# Designing a minibinder for ADP-ribosylation factor

The target is a eukaryotic ADP-ribosylation factor.

Target sequence: MGMTFSSLFANLFGKKEMRILMVGLDAAGKTTILYKLKLGEIVTTIPTIGFNVETVEYKNINFTVWDVGGQDKIRPLWRHYFQNTQGIIFVIDSNDRERVNEARDELAQLLNEDDLRDSILLVLANKQDLPNAMDSAEITDKLGLRSMRNRDWYIQSTCATSGEGLYEGLDWLSNNMKRRA

Starting binder sequence: SILERRLRRLERKEDRLIAKMDSILTSMRRNGFKDKKLKRRLRRALISLEIVFEKIKRVERMLQ

Every structure and every effect on binding described here is predicted by computation, not measured.

## Along the binder's helices

What does E14K, a charge reversal in helix 1, do?

Result: It is predicted to be deleterious, and the starting design remains the running best. Binder E14 forms a salt bridge with target K73, so a lysine here probably meets repulsion. The variant cannot be placed on the target with confidence.

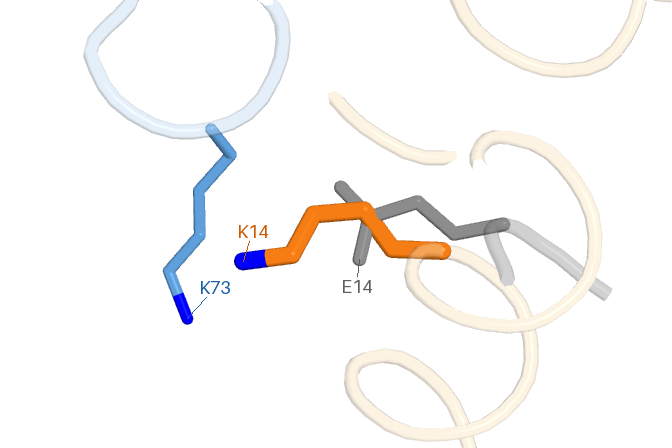
E14K is shown near target K73, with the old side chain gray, the new one orange and the target's residues blue. In every panel, a dashed line is a polar contact in that particular model; only those that persist from model to model count as bonds in the text.

How does E50Q, in helix 2, fare?

Result: It is predicted to be neutral and is not kept. The side chain's packing shifts from target T48 to I49, and its negative charge appears dispensable.

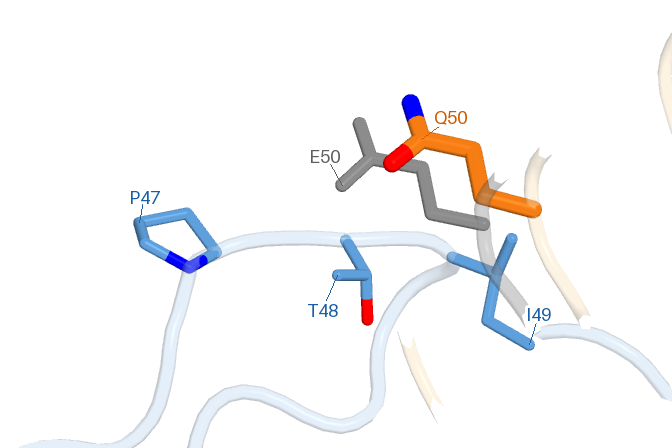
E50Q is shown with target P47, T48 and I49.

What about L46K, one turn earlier in that helix?

Result: The calculation favors it, making this variant the running best. The leucine rests against target T45 and F51. Lysine gives up T45, keeps F51 and adds a salt bridge to target E54. It probably suits the site because its hydrocarbon stem can lie against a ring while its charged tip reaches an acid. Elsewhere, binder E14 packs less closely on target K73 but stays ion-paired with it.

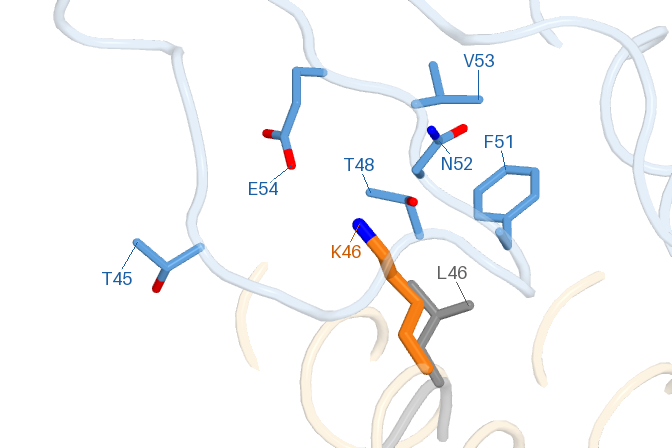
L46K is shown with target T45, F51, V53 and E54.

What happens with L25N, in helix 1?

Result: The modelled interaction gets much weaker. Binder L25 sits among target F51, L77, H80 and Y81. Asparagine stays against H80 and Y81, even hydrogen bonding to the latter, but loses F51 and L77. A polar bond seems a poor exchange for that hydrophobic packing.

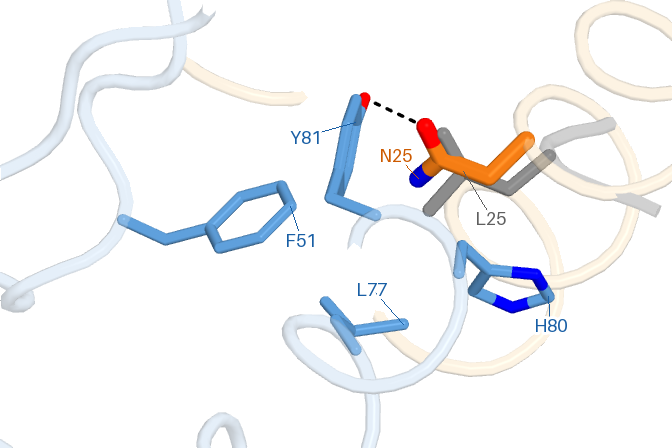
L25N is shown with target F51, L77, H80 and Y81.

## The connecting loop and nearby helix positions

Does G32M, in the binder's loop, make a difference?

Result: It is about level by the score, so glycine stays. Glycine only grazes target E57, while methionine reaches target E17, a charged partner that probably offers little to a nonpolar side chain.

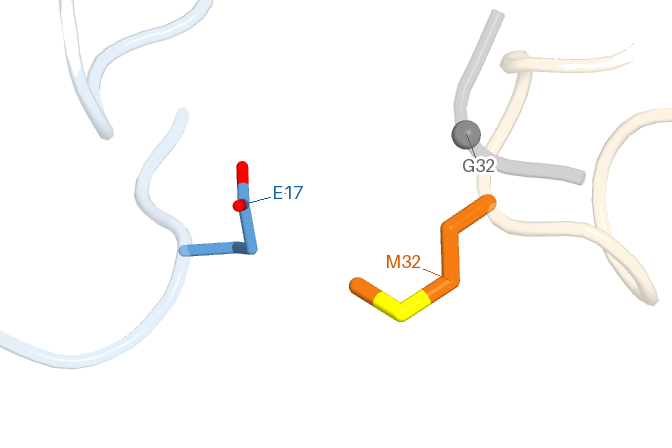
G32M is shown with target E17.

How does L25G, back in helix 1, compare?

Result: It is predicted to destabilize the complex greatly. Without a side chain, the position just brushes target H80. Binder D22 gains a backbone hydrogen bond with that histidine, apparently too little to replace the lost packing. Glycine may also loosen the helix.

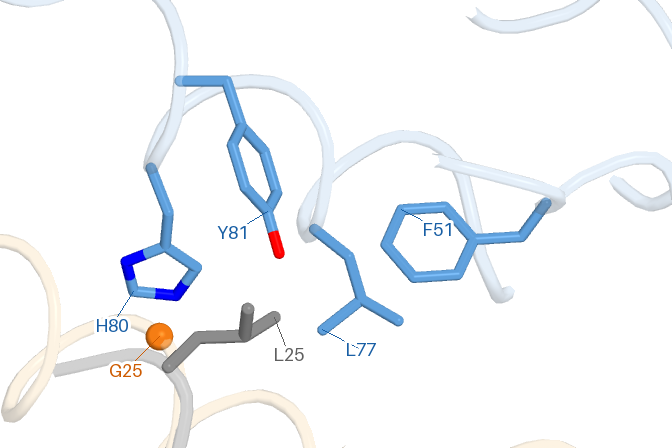
L25G is shown with target F51, L77, H80 and Y81.

What comes of F33Y, which adds a hydroxyl in the loop?

Result: The calculation strongly disfavors it. Binder F33 lies against target R19 and Y81, whereas tyrosine keeps only Y81. Binder D22 also leaves target L77 and gains a salt bridge to target R79. The hydroxyl may be hard to accommodate, nudging the binder out of position.

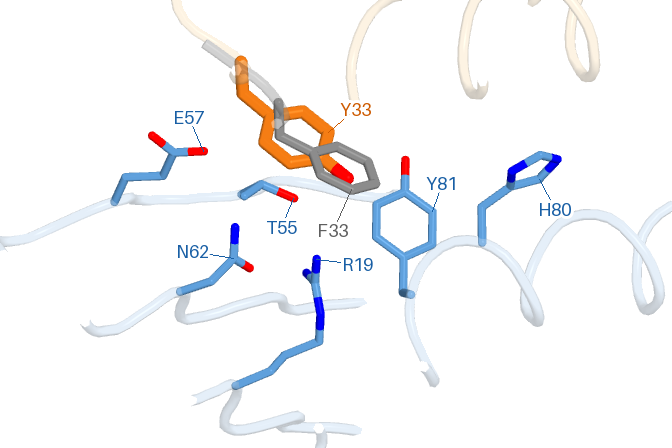
F33Y is shown with target R19, E57, N62, H80 and Y81.

What does D22E+F33Y+E54M, spanning both helices and the loop, do?

Result: This variant is far inferior by the score. In the running best, binder D22 touches target L77 and hydrogen bonds to H80, while binder E54 only skims target I49. No reliable arrangement emerges for the variant, so its contacts cannot explain the drop. F33Y is a suspect, given its effect alone.

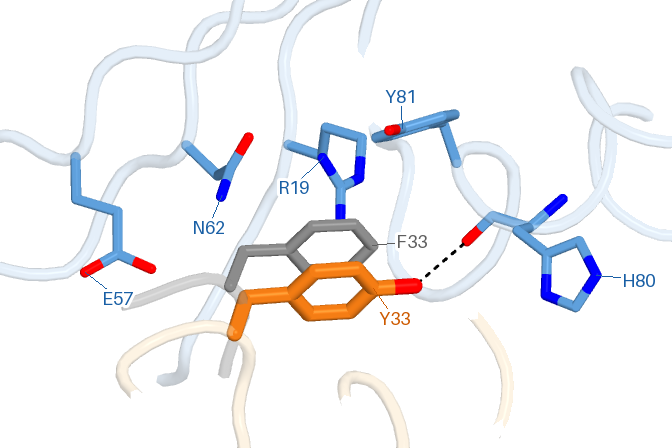
This variant's F33Y is shown with target R19, E57, N62, H80 and Y81.

And E14Q+F33Y+K34A, in helix 1 and the loop?

Result: The combination is predicted to be highly deleterious. Binder Q14 trades the salt bridge with target K73 for a hydrogen bond to Q71. In the binder's loop, Y33 hardly reaches target H80, and A34 loses target E57. Binder D22 also slips off target L77, and binder L25 and K46 off target F51, suggesting a disturbance across the interface.

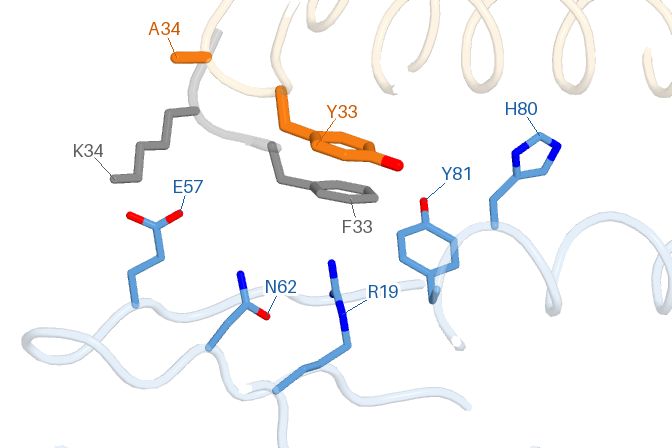
F33Y and K34A are shown with target R19, E57, N62, H80 and Y81.

How does L25F, an aromatic substitution in helix 1, fare?

Result: The modelled interaction becomes far weaker, and the L46K design remains the running best. The variant has no dependable placement, so crowding by the ring is only a guess. Together with asparagine and glycine, it suggests that this site needs both leucine's shape and its nonpolar character.

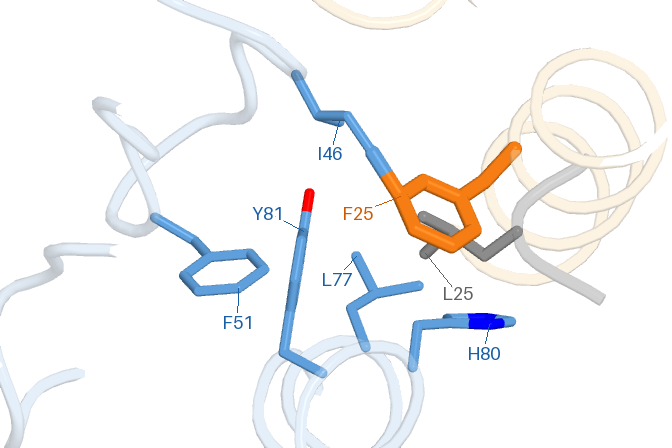
L25F is shown with target I46, F51, L77, H80 and Y81.

## Around the target's I49 to F51 loop and H80 helix

What is the effect of E50N, in helix 2?

Result: It is predicted to stabilize the complex and joins L46K in the running best. In the L46K design, binder E50 lies against target P47 and I49 and hydrogen bonds to the G50 backbone. Asparagine instead rests on target G50 and bonds to the F51 backbone, although binder L25 loses its contact with F51. Since glutamine was neutral in the starting design, the shorter reach probably matters more than removing the charge.

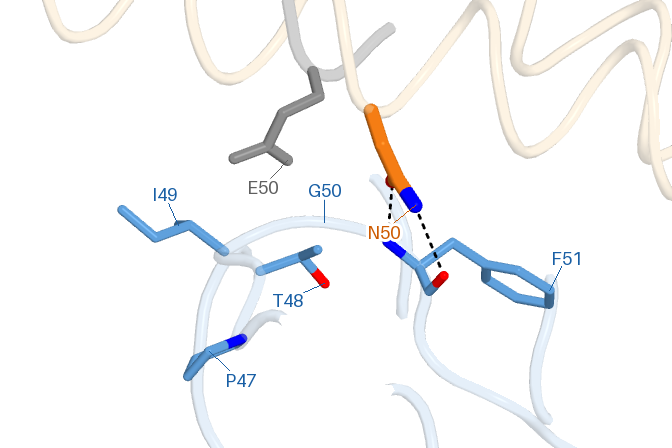
E50N is shown with target P47, I49, G50 and F51.

What about K46E+F53W+E54R, all in helix 2?

Result: The variant is inferior by the score. Binder E46 still touches target F51 but loses the V53 backbone hydrogen bond and the salt bridge to target E54, which may now repel it. Binder W53 keeps phenylalanine's partners, and binder R54 makes no lasting contact. Also gone are binder K39's salt bridge to target E57 and binder N50's bond to the target backbone. The reversal at 46 is a plausible cause, but is not tested alone.

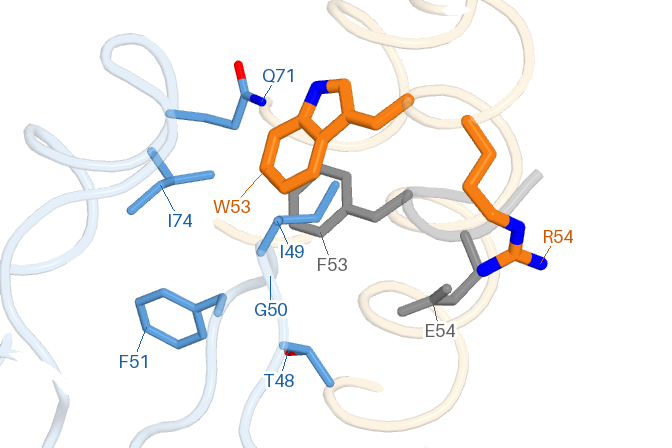
F53W and E54R are shown with target I49, G50, Q71 and I74.

How does E11K+D22F+F53Y, across both helices, turn out?

Result: It is heavily disfavored by the calculation. Binder position 11 stays at the fringe of target K73. Binder F22 lies against target L77 and H80 but cannot make aspartate's hydrogen bond to H80, and binder R29 moves its own bond from H80 to target Q83. Binder Y53 loses target I74. Any of these losses could contribute.

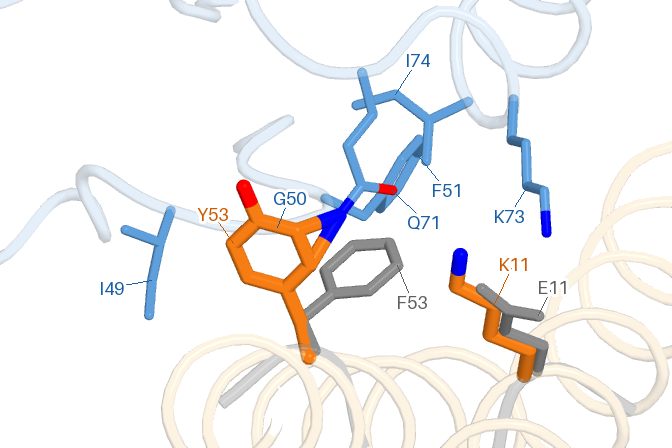
F53Y and E11K are shown with target I49, G50, Q71, K73 and I74.

What do the helix 2 mutations K46R+N50Q+F53W do together?

Result: The modelled interaction gets weaker. Binder R46 preserves lysine's contacts and adds target N52. However, binder Q50 loses the bond to target F51's backbone, binder W53 loses target I49, and binder K39 parts from target E57. New packing by binder E14 and K34 apparently does not compensate. The outcome fits a preference for the shorter amide at 50 without proving it.

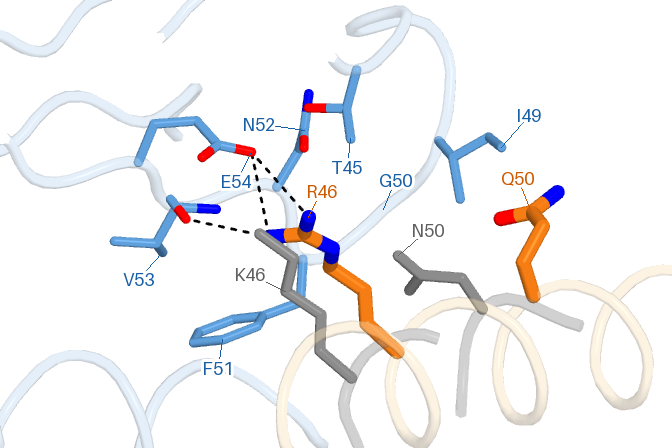
K46R and N50Q are shown with target I49, G50, F51, N52, V53 and E54.

Does F53M, in helix 2, change the picture?

Result: It is predicted to be neutral and is not adopted. Methionine keeps target G50, Q71 and I74 while letting go of I49, so an aromatic ring seems unnecessary here.

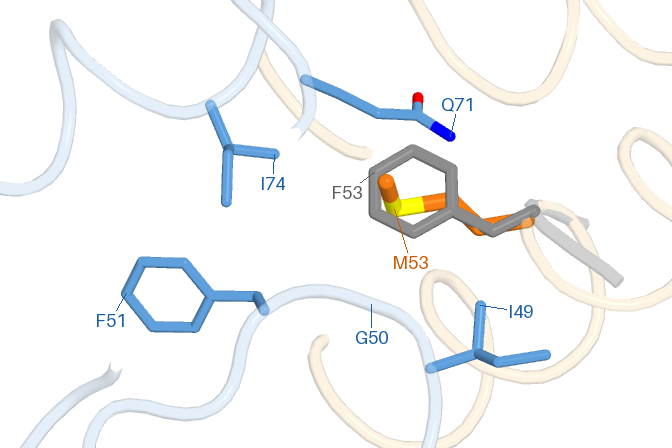
F53M is shown with target I49, G50, Q71 and I74.

What happens with M21I+R29E+F53M, which alters both helices?

Result: The set is predicted to be beneficial, and this variant becomes the running best. Binder I21 retains target F51 and L77, binder E29 touches and hydrogen bonds to target H80 as arginine did, and binder M53 behaves as it does alone. Binder L25 regains target F51 while losing L77, binder K34 settles against target E57, and binder N50 adds a hydrogen bond to target N52. Because F53M alone is neutral, the gain probably involves one or both helix 1 mutations, perhaps through a small change in seating.

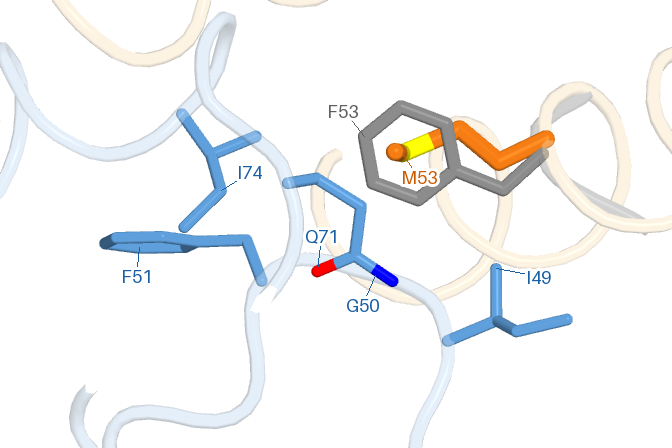
This variant's F53M is shown with target I49, G50, Q71 and I74.

How does K46F, in helix 2, compare?

Result: It is predicted to destabilize the complex severely, so lysine stays. The ring contacts target I46, F51 and L77 but forfeits the V53 backbone bond and the salt bridge to target E54. Binder I21 and L25 lose target F51, and binder D22 loses target L77. Although binder L25 recovers L77 and binder N50 gains a bond to target I49's backbone, the ring seems to compete with helix 1 for the same surface.

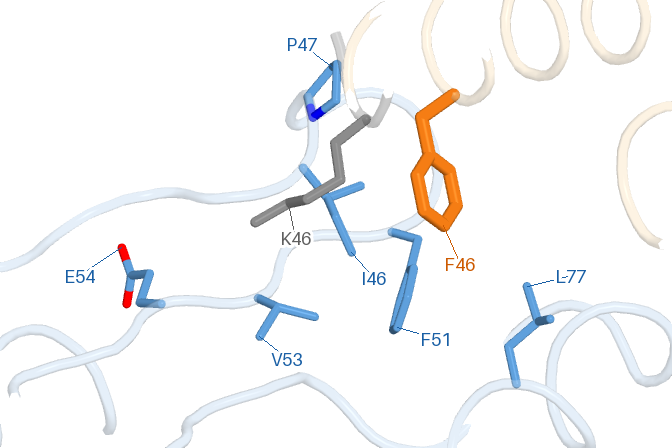
K46F is shown with target I46, F51, V53, E54 and L77.

## What this target wants from a binder

The best design overall carries M21I+R29E+L46K+E50N+F53M. It is far superior to the start by the score, and its interface is predicted with confidence.

Final binder sequence: SILERRLRRLERKEDRLIAKIDSILTSMERNGFKDKKLKRRLRRAKISLNIVMEKIKRVERMLQ

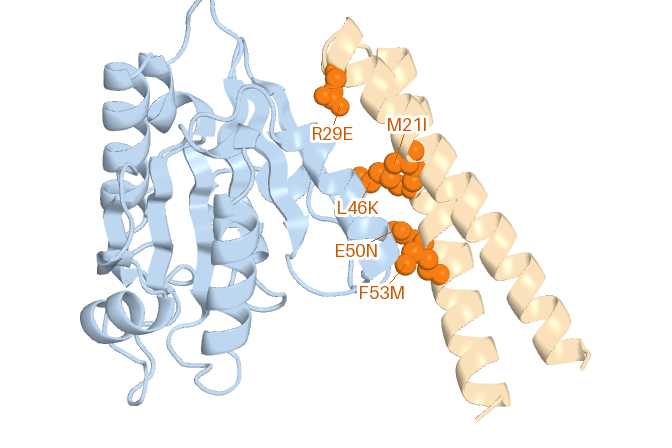
The final complex is shown with the target pale blue, the binder pale orange and the side chains that differ from the start as orange spheres.

The predictions favor a closely fitted nonpolar core: leucine at binder position 25 against target F51, H80 and Y81, phenylalanine at 33 against target R19 and Y81, and a hydrophobic residue such as isoleucine at 21. Binder position 53 accepts methionine or phenylalanine beside target I74.

Around that core, they favor polar side chains of suitable charge and reach. On the binder, these are an acid at 14 for target K73, lysine at 46 for target E54 and the V53 backbone, and asparagine at 50 for the target's F51 backbone. Binder D22 and E29 supply hydrogen bonds to target H80, though neither is tested alone.

The calculations argue against glycine, asparagine or phenylalanine at binder position 25, tyrosine at 33, lysine at 14, and trading the polar contacts of lysine 46 for an aromatic ring.